The target is a PAS fold-4 domain-containing protein from unclassified Variovorax.

Target sequence: MLAYWDSSLLCRFANRAYERWFGVKGSSLFDTSIQDLLGPELFAANEPFIRAALRGVPQEFERLVPHPDGTLRPSLARYLPHVVNGKVLGFVVEVTEVTSLHEEREQLRRRVEDLERQNASLSRSQEALRLALAAMGSP

Starting nanobody (VHH) sequence: QVQLVESGGGLVQPRGSLRLSCAASGFSFKFYYMSWYRQAPGKEREMVSTINGDGDETNYSDSVKGRFTISRDNAKNTVYLHMNSLKPEDTAVYYCNARNMFGNPWGQGTQVTVSS

Here is the predicted structure of the unmutated complex.
Amino acid sequence: MLAYWDSSLLCRFANRAYERWFGVKGSSLFDTSIQDLLGPELFAANEPFIRAALRGVPQEFERLVPHPDGTLRPSLARYLPHVVNGKVLGFVVEVTEVTSLHEEREQLRRRVEDLERQNASLSRSQEALRLALAAMGSP
Amino acid sequence: QVQLVESGGGLVQPRGSLRLSCAASGFSFKFYYMSWYRQAPGKEREMVSTINGDGDETNYSDSVKGRFTISRDNAKNTVYLHMNSLKPEDTAVYYCNARNMFGNPWGQGTQVTVSS
């Protein structure tokens, strides 16, 4: 999903996949301001990433996106500055669904937690055995 | 502040018709998918119909296809559900829902009761 926003935050291009997230298929986002698209509350939440992109700094972040079917989809958003002769003319927004990567990270996090618990339990058992053997060796 | 207010529910005879309305405020209505859901007593909430921001793509659950029609008026920030050929099994609280990548607000619902 791809869109281009100029330095005045007006949409100059959006492909059909991007527009579908806003339910617009028979009309274009062309010349729509990002402030109007998001509304004030959501614009404020996205403003740090937008300002960084307009300063020429690439942005990459994850978000949960409601899908038209009513489910929430983990997604990776990238803001890629368009720089010509040191001047930022706008930025590209790329959004990719990352459901399998998100699931893999959650599984790994849980596995790390499980292993940490197992290691702590094993360490306690080893210490208990050490103390028992020392007590048996004592006259 | 985001607000969705349903209206048009009531008591209707089998094979009768009703039109539900949902008035929206506090968000950029034309950039949201609008949906109707319903919940009958003792059942889970289920999708009834959805319509995209432009109003040119609609979807219906199998239980209502051919009987219900969703539409929207972006100038009035309102979505409608025209319900025809109503059956007792259509009895439920009907909820208005809006969603896009940034939000998923719900209305408080309107009761539809179909009885002979």

All structures and binding effects described here were predicted by computation, and none was measured experimentally.

## Variant 1: R99F

The binder's R99 (numbered sequentially along the chain) sat in CDR3, where it hydrogen-bonded to the backbone of target H67 and P68 and lay against G70. The prediction was that R99F would improve binding, and this variant became the reference.

The new ring rested on target P66, H67 and P68, suggesting that this proline-rich loop suited an aromatic face better than a flexible, charged side chain. Contacts also shifted elsewhere, with binder V2 reaching target E41 and L42.

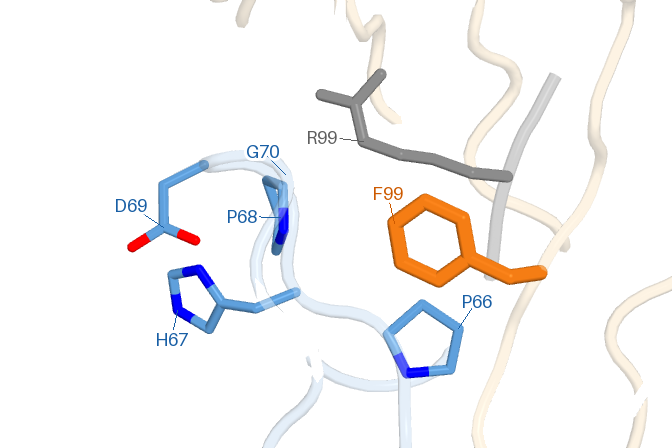
R99F beside target P66, H67, P68 and G70, with the old side chain in gray, the new one in orange and target residues in blue. Throughout, dashed lines are the polar contacts of just the one model drawn; the text goes by what most predictions agree on, which may be fewer bonds.

## Variant 2: Y32D

In CDR1, binder Y32 leaned on target L42. Y32D rendered the binder far less sticky in the model, and no reliable bound arrangement emerged. A carboxylate was probably costly to place next to that leucine, although there were no new contacts to check this against.

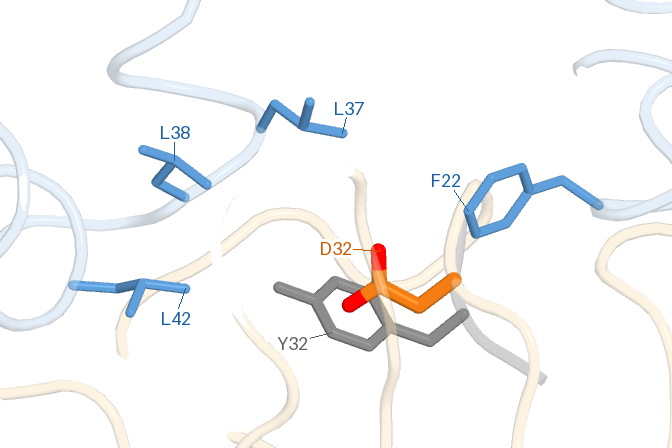
Y32D with target F22, L37, L38 and L42.

## Variant 3: F102Y+G103R

In CDR3, binder F102 contacted target F22, L38 and N46, while binder G103 only grazed target L42. With F102Y+G103R, predicted binding went up, and both replacements entered the reference.

Y102 kept target F22 and L38 and reached L42 and R63, while R103 formed a salt bridge with target E41 and lay along L42. The pair plausibly preserved hydrophobic packing while adding a complementary charge at its edge, but their contributions could not be separated.

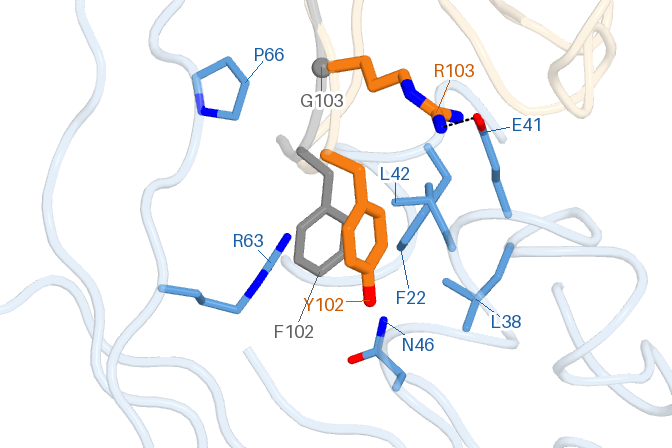
F102Y+G103R near target F22, L38, E41, L42 and R63, with the old binder laid onto the new pose.

## Variant 4: F99Y+R103S

Binder F99 now touched target W21, P66, H67 and P68, and binder R103 paired with target E41. Making F99Y+R103S would, by prediction, severely compromise binding.

Y99 retained most of the ring contacts, whereas S103 gave up target E41 and L42 and merely brushed P66. Losing the arginine's charge and reach seemed the likelier cause, though a penalty from the added hydroxyl at 99 could not be excluded.

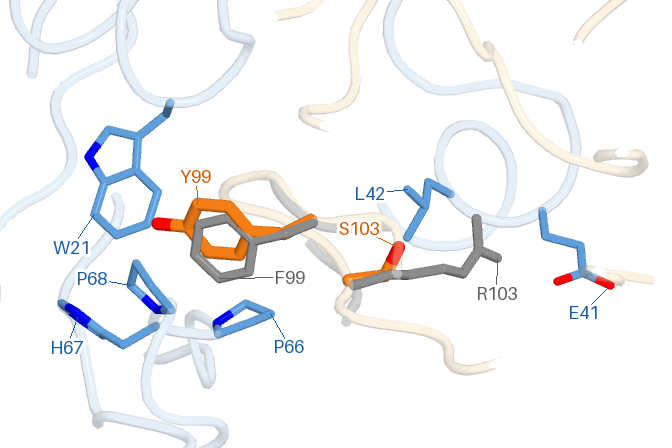
F99Y+R103S with target W21, E41, L42 and P66 to P68.

## Variant 5: F31S

F31, in the binder's CDR1, nestled among target F22, V24, L29, T32 and L37. F31S left the binder with much weaker predicted binding and no dependable placement on the target. A small polar side chain presumably could not fill this largely hydrophobic patch, which pointed to the phenyl ring as an anchor.

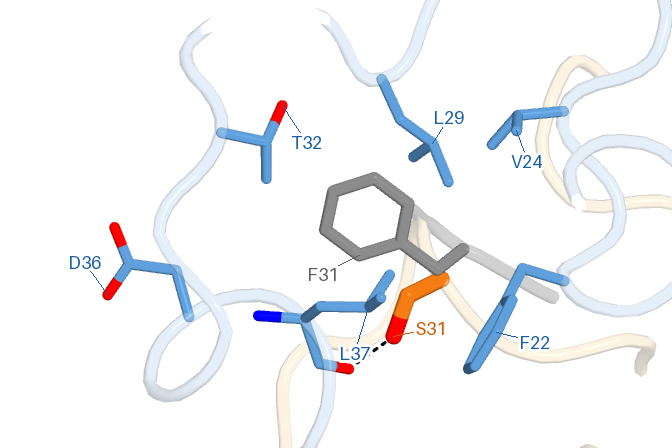
F31S amid target F22, V24, L29, T32, D36 and L37.

## Variant 6: D54G+Y102N

Binder D54, in CDR2, hydrogen-bonded along the target loop from G23 to S27, and binder Y102 covered target F22, L38, L42 and R63. With D54G+Y102N, computed binding went down.

G54 kept only a faint contact with target G23. N102 still met target L42 and hydrogen-bonded to R63, but let go of F22 and L38. Either loss could have accounted for the decline, which a new salt bridge from binder K30 to target D36 evidently did not offset.

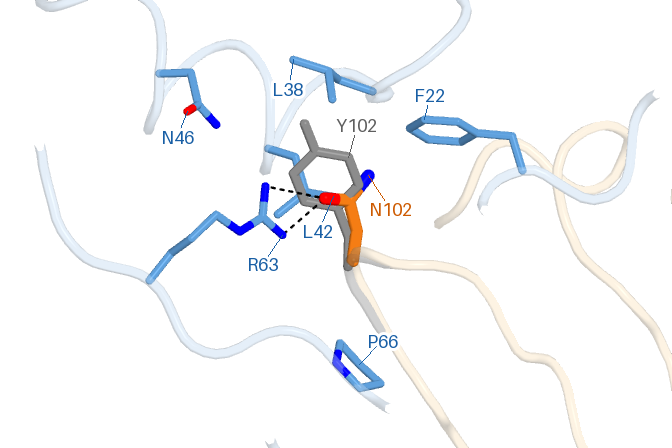
Y102N with target F22, L38, L42 and R63.

## Variant 7: Y33F

The binder's Y33, in CDR1, lay against target R20 and G23 and hydrogen-bonded to the R20 backbone. The model indicated that Y33F would impair binding.

F33 preserved the packing without the hydrogen bond, and binder E57 slipped off target K25. With a ring at this position, the hydroxyl appeared to be useful, probably because it satisfied a backbone group next to that ring.

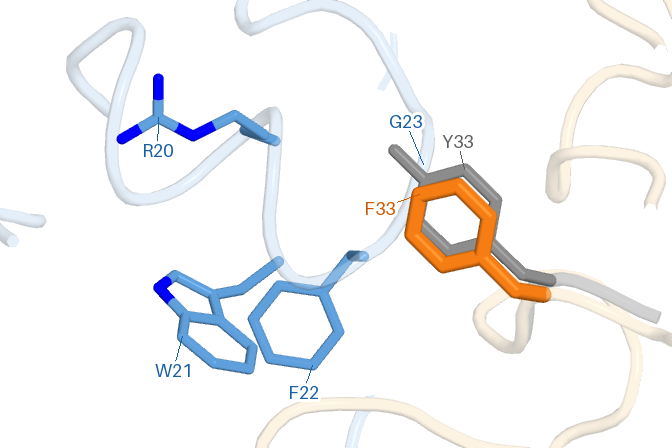
Y33F beside target R20, W21, F22 and G23.

## Variant 8: Y33N+F99W

Binder Y33 still engaged target R20 and G23, while binder F99 rested against target W21 and P66 to P68. Y33N+F99W made the binder stickier in the prediction, and the pair was carried forward as the reference.

N33 only skimmed the target, W99 lay on target W21 and P68, and binder M101 gained contacts with target Y18 and V65. The broader indole may have seated CDR3 well enough to outweigh the lost tyrosine contacts. Neither replacement was tested alone, but the hydrogen bond from position 33 was evidently dispensable in this setting.

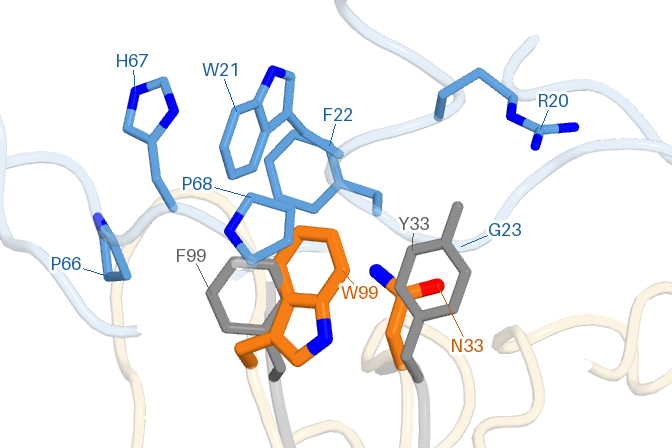
Y33N+F99W with target R20 to G23 and P66 to P68.

## Variant 9: Y102I

In this reference, binder Y102 contacted target F22, L38, L42 and R63 and also hydrogen-bonded to that arginine. With Y102I, predicted binding fell sharply.

Isoleucine retained the hydrophobic partners but lost target R63 entirely. Hydrophobicity alone thus seemed insufficient, and the shorter, branched side chain probably could not span the patch as a flat ring did.

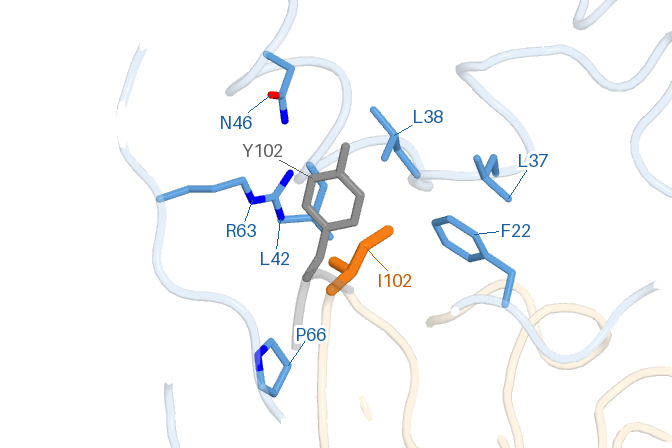
Y102I among target F22, L38, L42 and R63.

## Variant 10: Y32F+N100H

Binder Y32 by now made only glancing contact with target F22 and L42, and binder N100, in CDR3, rested on target F22. Y32F+N100H was expected to leave binding essentially untouched, so the reference was kept.

F32 brushed target F22, and H100 sat against it much as the asparagine had. Both positions seemed to tolerate replacements of similar character, in contrast to the earlier aspartate at 32.

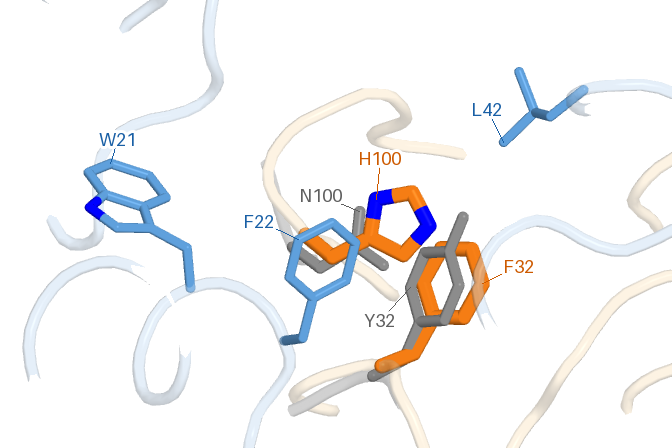
Y32F+N100H with target W21, F22 and L42.

## Variant 11: N52D

N52, in the binder's CDR2, sat against target G23 and hydrogen-bonded to its backbone. N52D rendered the modelled binder less sticky.

D52 scarcely reached target G23 and K25, and neighbouring binder D54 lost its bonds to the backbone of target G26 and S27. An amide can donate a hydrogen bond to a carbonyl, whereas a carboxylate cannot. That difference, perhaps compounded by more charge in an already acidic CDR2, likely loosened the loop.

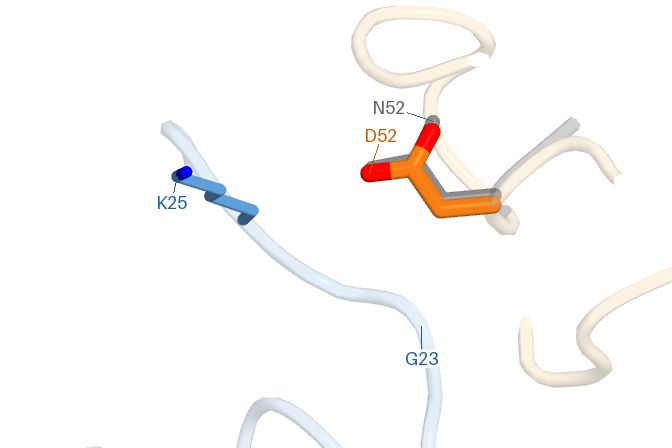
N52D beside target G23 and K25.

## Variant 12: D54E

Binder D54 touched target V24 and hydrogen-bonded to the backbone of G23, K25, G26 and S27, as well as to the S27 side chain. With D54E, predicted binding stayed about where it was, and the reference retained aspartate.

Glutamate reproduced the same contacts. The target loop apparently accommodated the extra methylene as long as a carboxylate was still on offer.

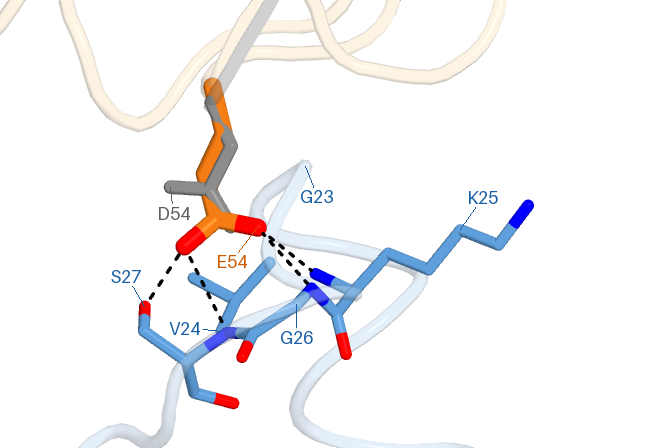
D54E along target G23 to S27.

## Variant 13: W99Y+R103G

Binder W99 lay against target W21 and P68, while binder R103 engaged target E41 and L42. The calculation suggested that W99Y+R103G would compromise binding.

Y99 contacted target W21, P66 and P68, but G103 only grazed P66, and binder Y102 lost its hydrogen bond to target R63. This echoed variant 4 in implicating the arginine. Both variants also put tyrosine at 99, however, so the effects remained entangled.

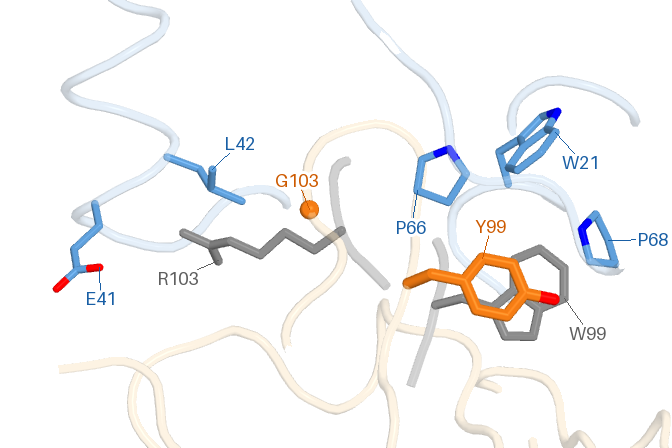
W99Y+R103G with target W21, E41, L42, P66 and P68.

## Variant 14: E57I

E57, in the binder's CDR2, formed a salt bridge with target R20 and lay alongside K25. E57I weakened the binder's predicted hold.

Isoleucine found no lasting partner, and binder D54 lost some of its backbone hydrogen bonds. Although binder D56 picked up a salt bridge with target K25, this basic corner of the target seemed better served with an acid at 57.

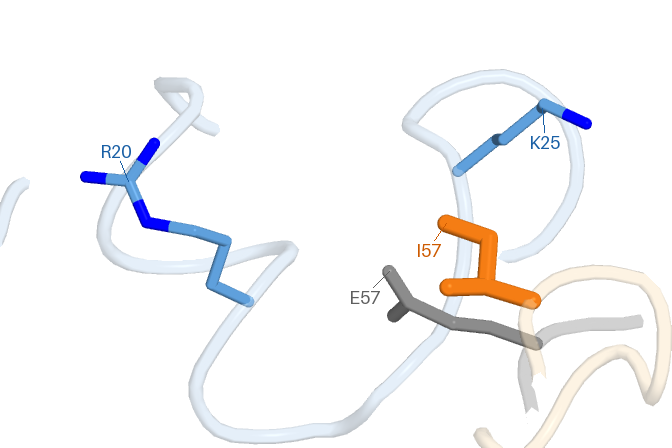
E57I near target R20 and K25.

## Variant 15: D56G+N100T

In CDR2, binder D56 touched target K25 and hydrogen-bonded to the G26 backbone, while binder N100 rested on target F22. With D56G+N100T, computed binding dropped steeply.

The model yielded no trustworthy complex, so contacts could not explain the result. Glycine may have made CDR2 too flexible, or the branched threonine may have distorted CDR3.

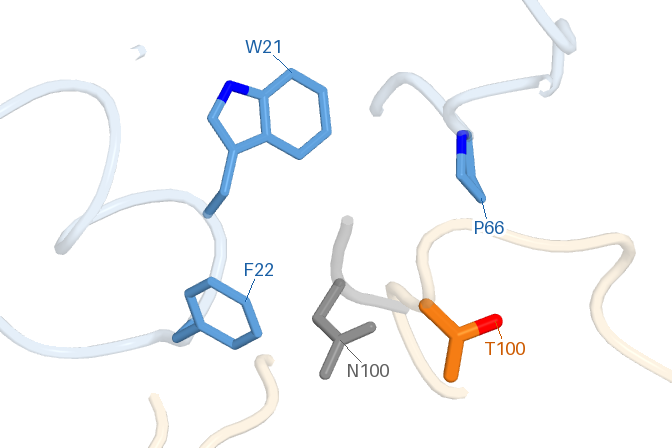
N100T near target W21, F22 and P66, with the variant laid onto the earlier design's pose.

## Variant 16: D54L

Binder D54 still held its hydrogen-bond network along target G23 to S27. D54L was predicted to reduce binding.

Leucine kept the main-chain bond to target G23 and the contact with V24, but none of the bonds to K25, G26 or S27. Binder N52 and D56 also lost hydrogen bonds. Taken with the glutamate and glycine variants, this suggested that the carboxylate mattered more than bulk.

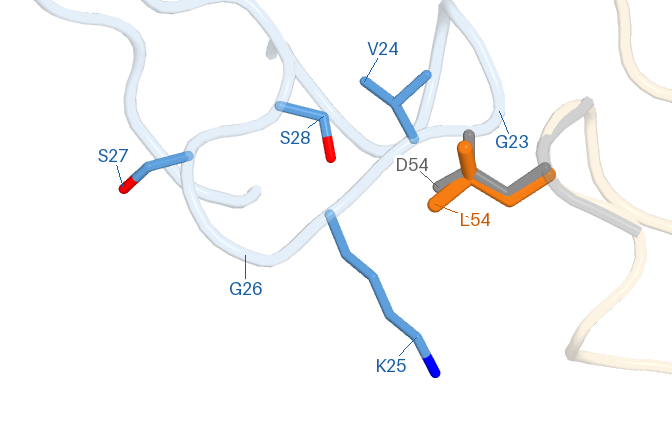
D54L along target G23 to S28.

## Variant 17: M101D+Y102R

In CDR3, binder M101 was tucked among target M1, Y18, F22, V65 and V95, while binder Y102 spanned target F22, L38, L42 and R63. M101D+Y102R rendered the binder far less sticky in the prediction.

D101 gained a salt bridge with target R63 but withdrew from Y18, V65 and V95. R102 lost target F22 and brought its positive charge close to R63. Lost hydrophobic burial and charge repulsion probably outweighed the new ion pair, though neither replacement could be singled out.

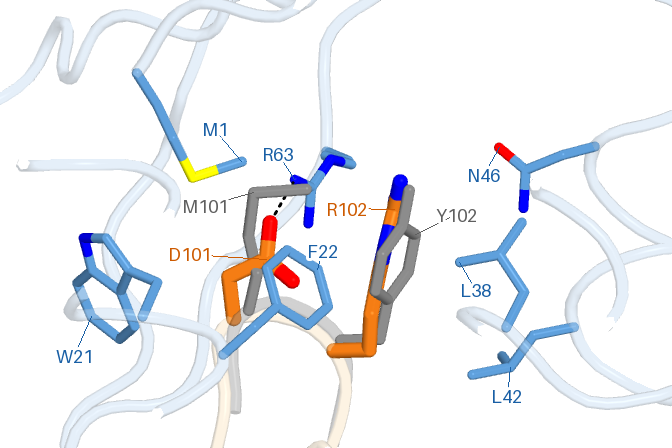
M101D+Y102R with target M1, W21, F22, L38, L42 and R63.

## The final design and the target's preferences

Variant 8 was the best design overall, differing from the start by Y33N+R99W+F102Y+G103R. Its predicted binding was far better than that of the starting nanobody, although the interface was modelled with only moderate confidence.

Final sequence: QVQLVESGGGLVQPRGSLRLSCAASGFSFKFYNMSWYRQAPGKEREMVSTINGDGDETNYSDSVKGRFTISRDNAKNTVYLHMNSLKPEDTAVYYCNAWNMYRNPWGQGTQVTVSS

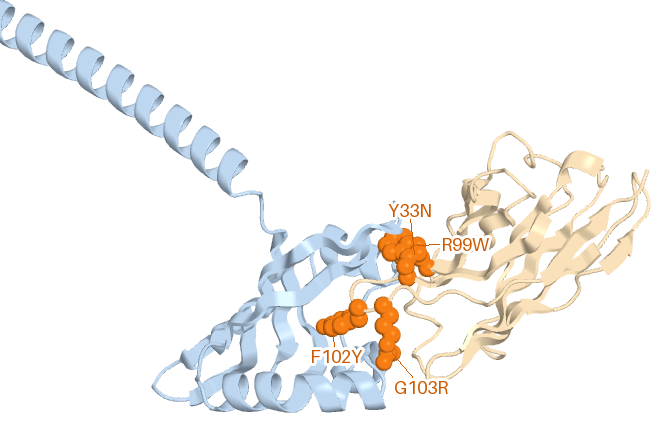
The whole final complex, with the target in pale blue, the binder in pale orange and the side chains that differ from the start as orange spheres.

The predictions favored a binder that covered the hydrophobic surface around target F22 with large side chains: phenylalanine at 31, tyrosine at 102 reaching on to target R63, and probably a nonpolar residue such as methionine at 101. Against target W21 and P68, they favored phenylalanine at binder position 99, or tryptophan when accompanied by N33.

Around that core, they favored matched polar groups on the binder: an amide at 52 for the target G23 backbone, a carboxylate of either length at 54 for target K25 to S27, and an acid at 57 for target R20. Arginine at 103, opposite target E41, also looked valuable, though only paired replacements supported it.

The changes to avoid, by these predictions, were serine at 31, aspartate at 32 or 52, phenylalanine at 33, a non-aromatic residue at 102, and aliphatic side chains in place of the acids at 54 and 57. D56G+N100T and the charged pair M101D+Y102R were also strongly disfavored.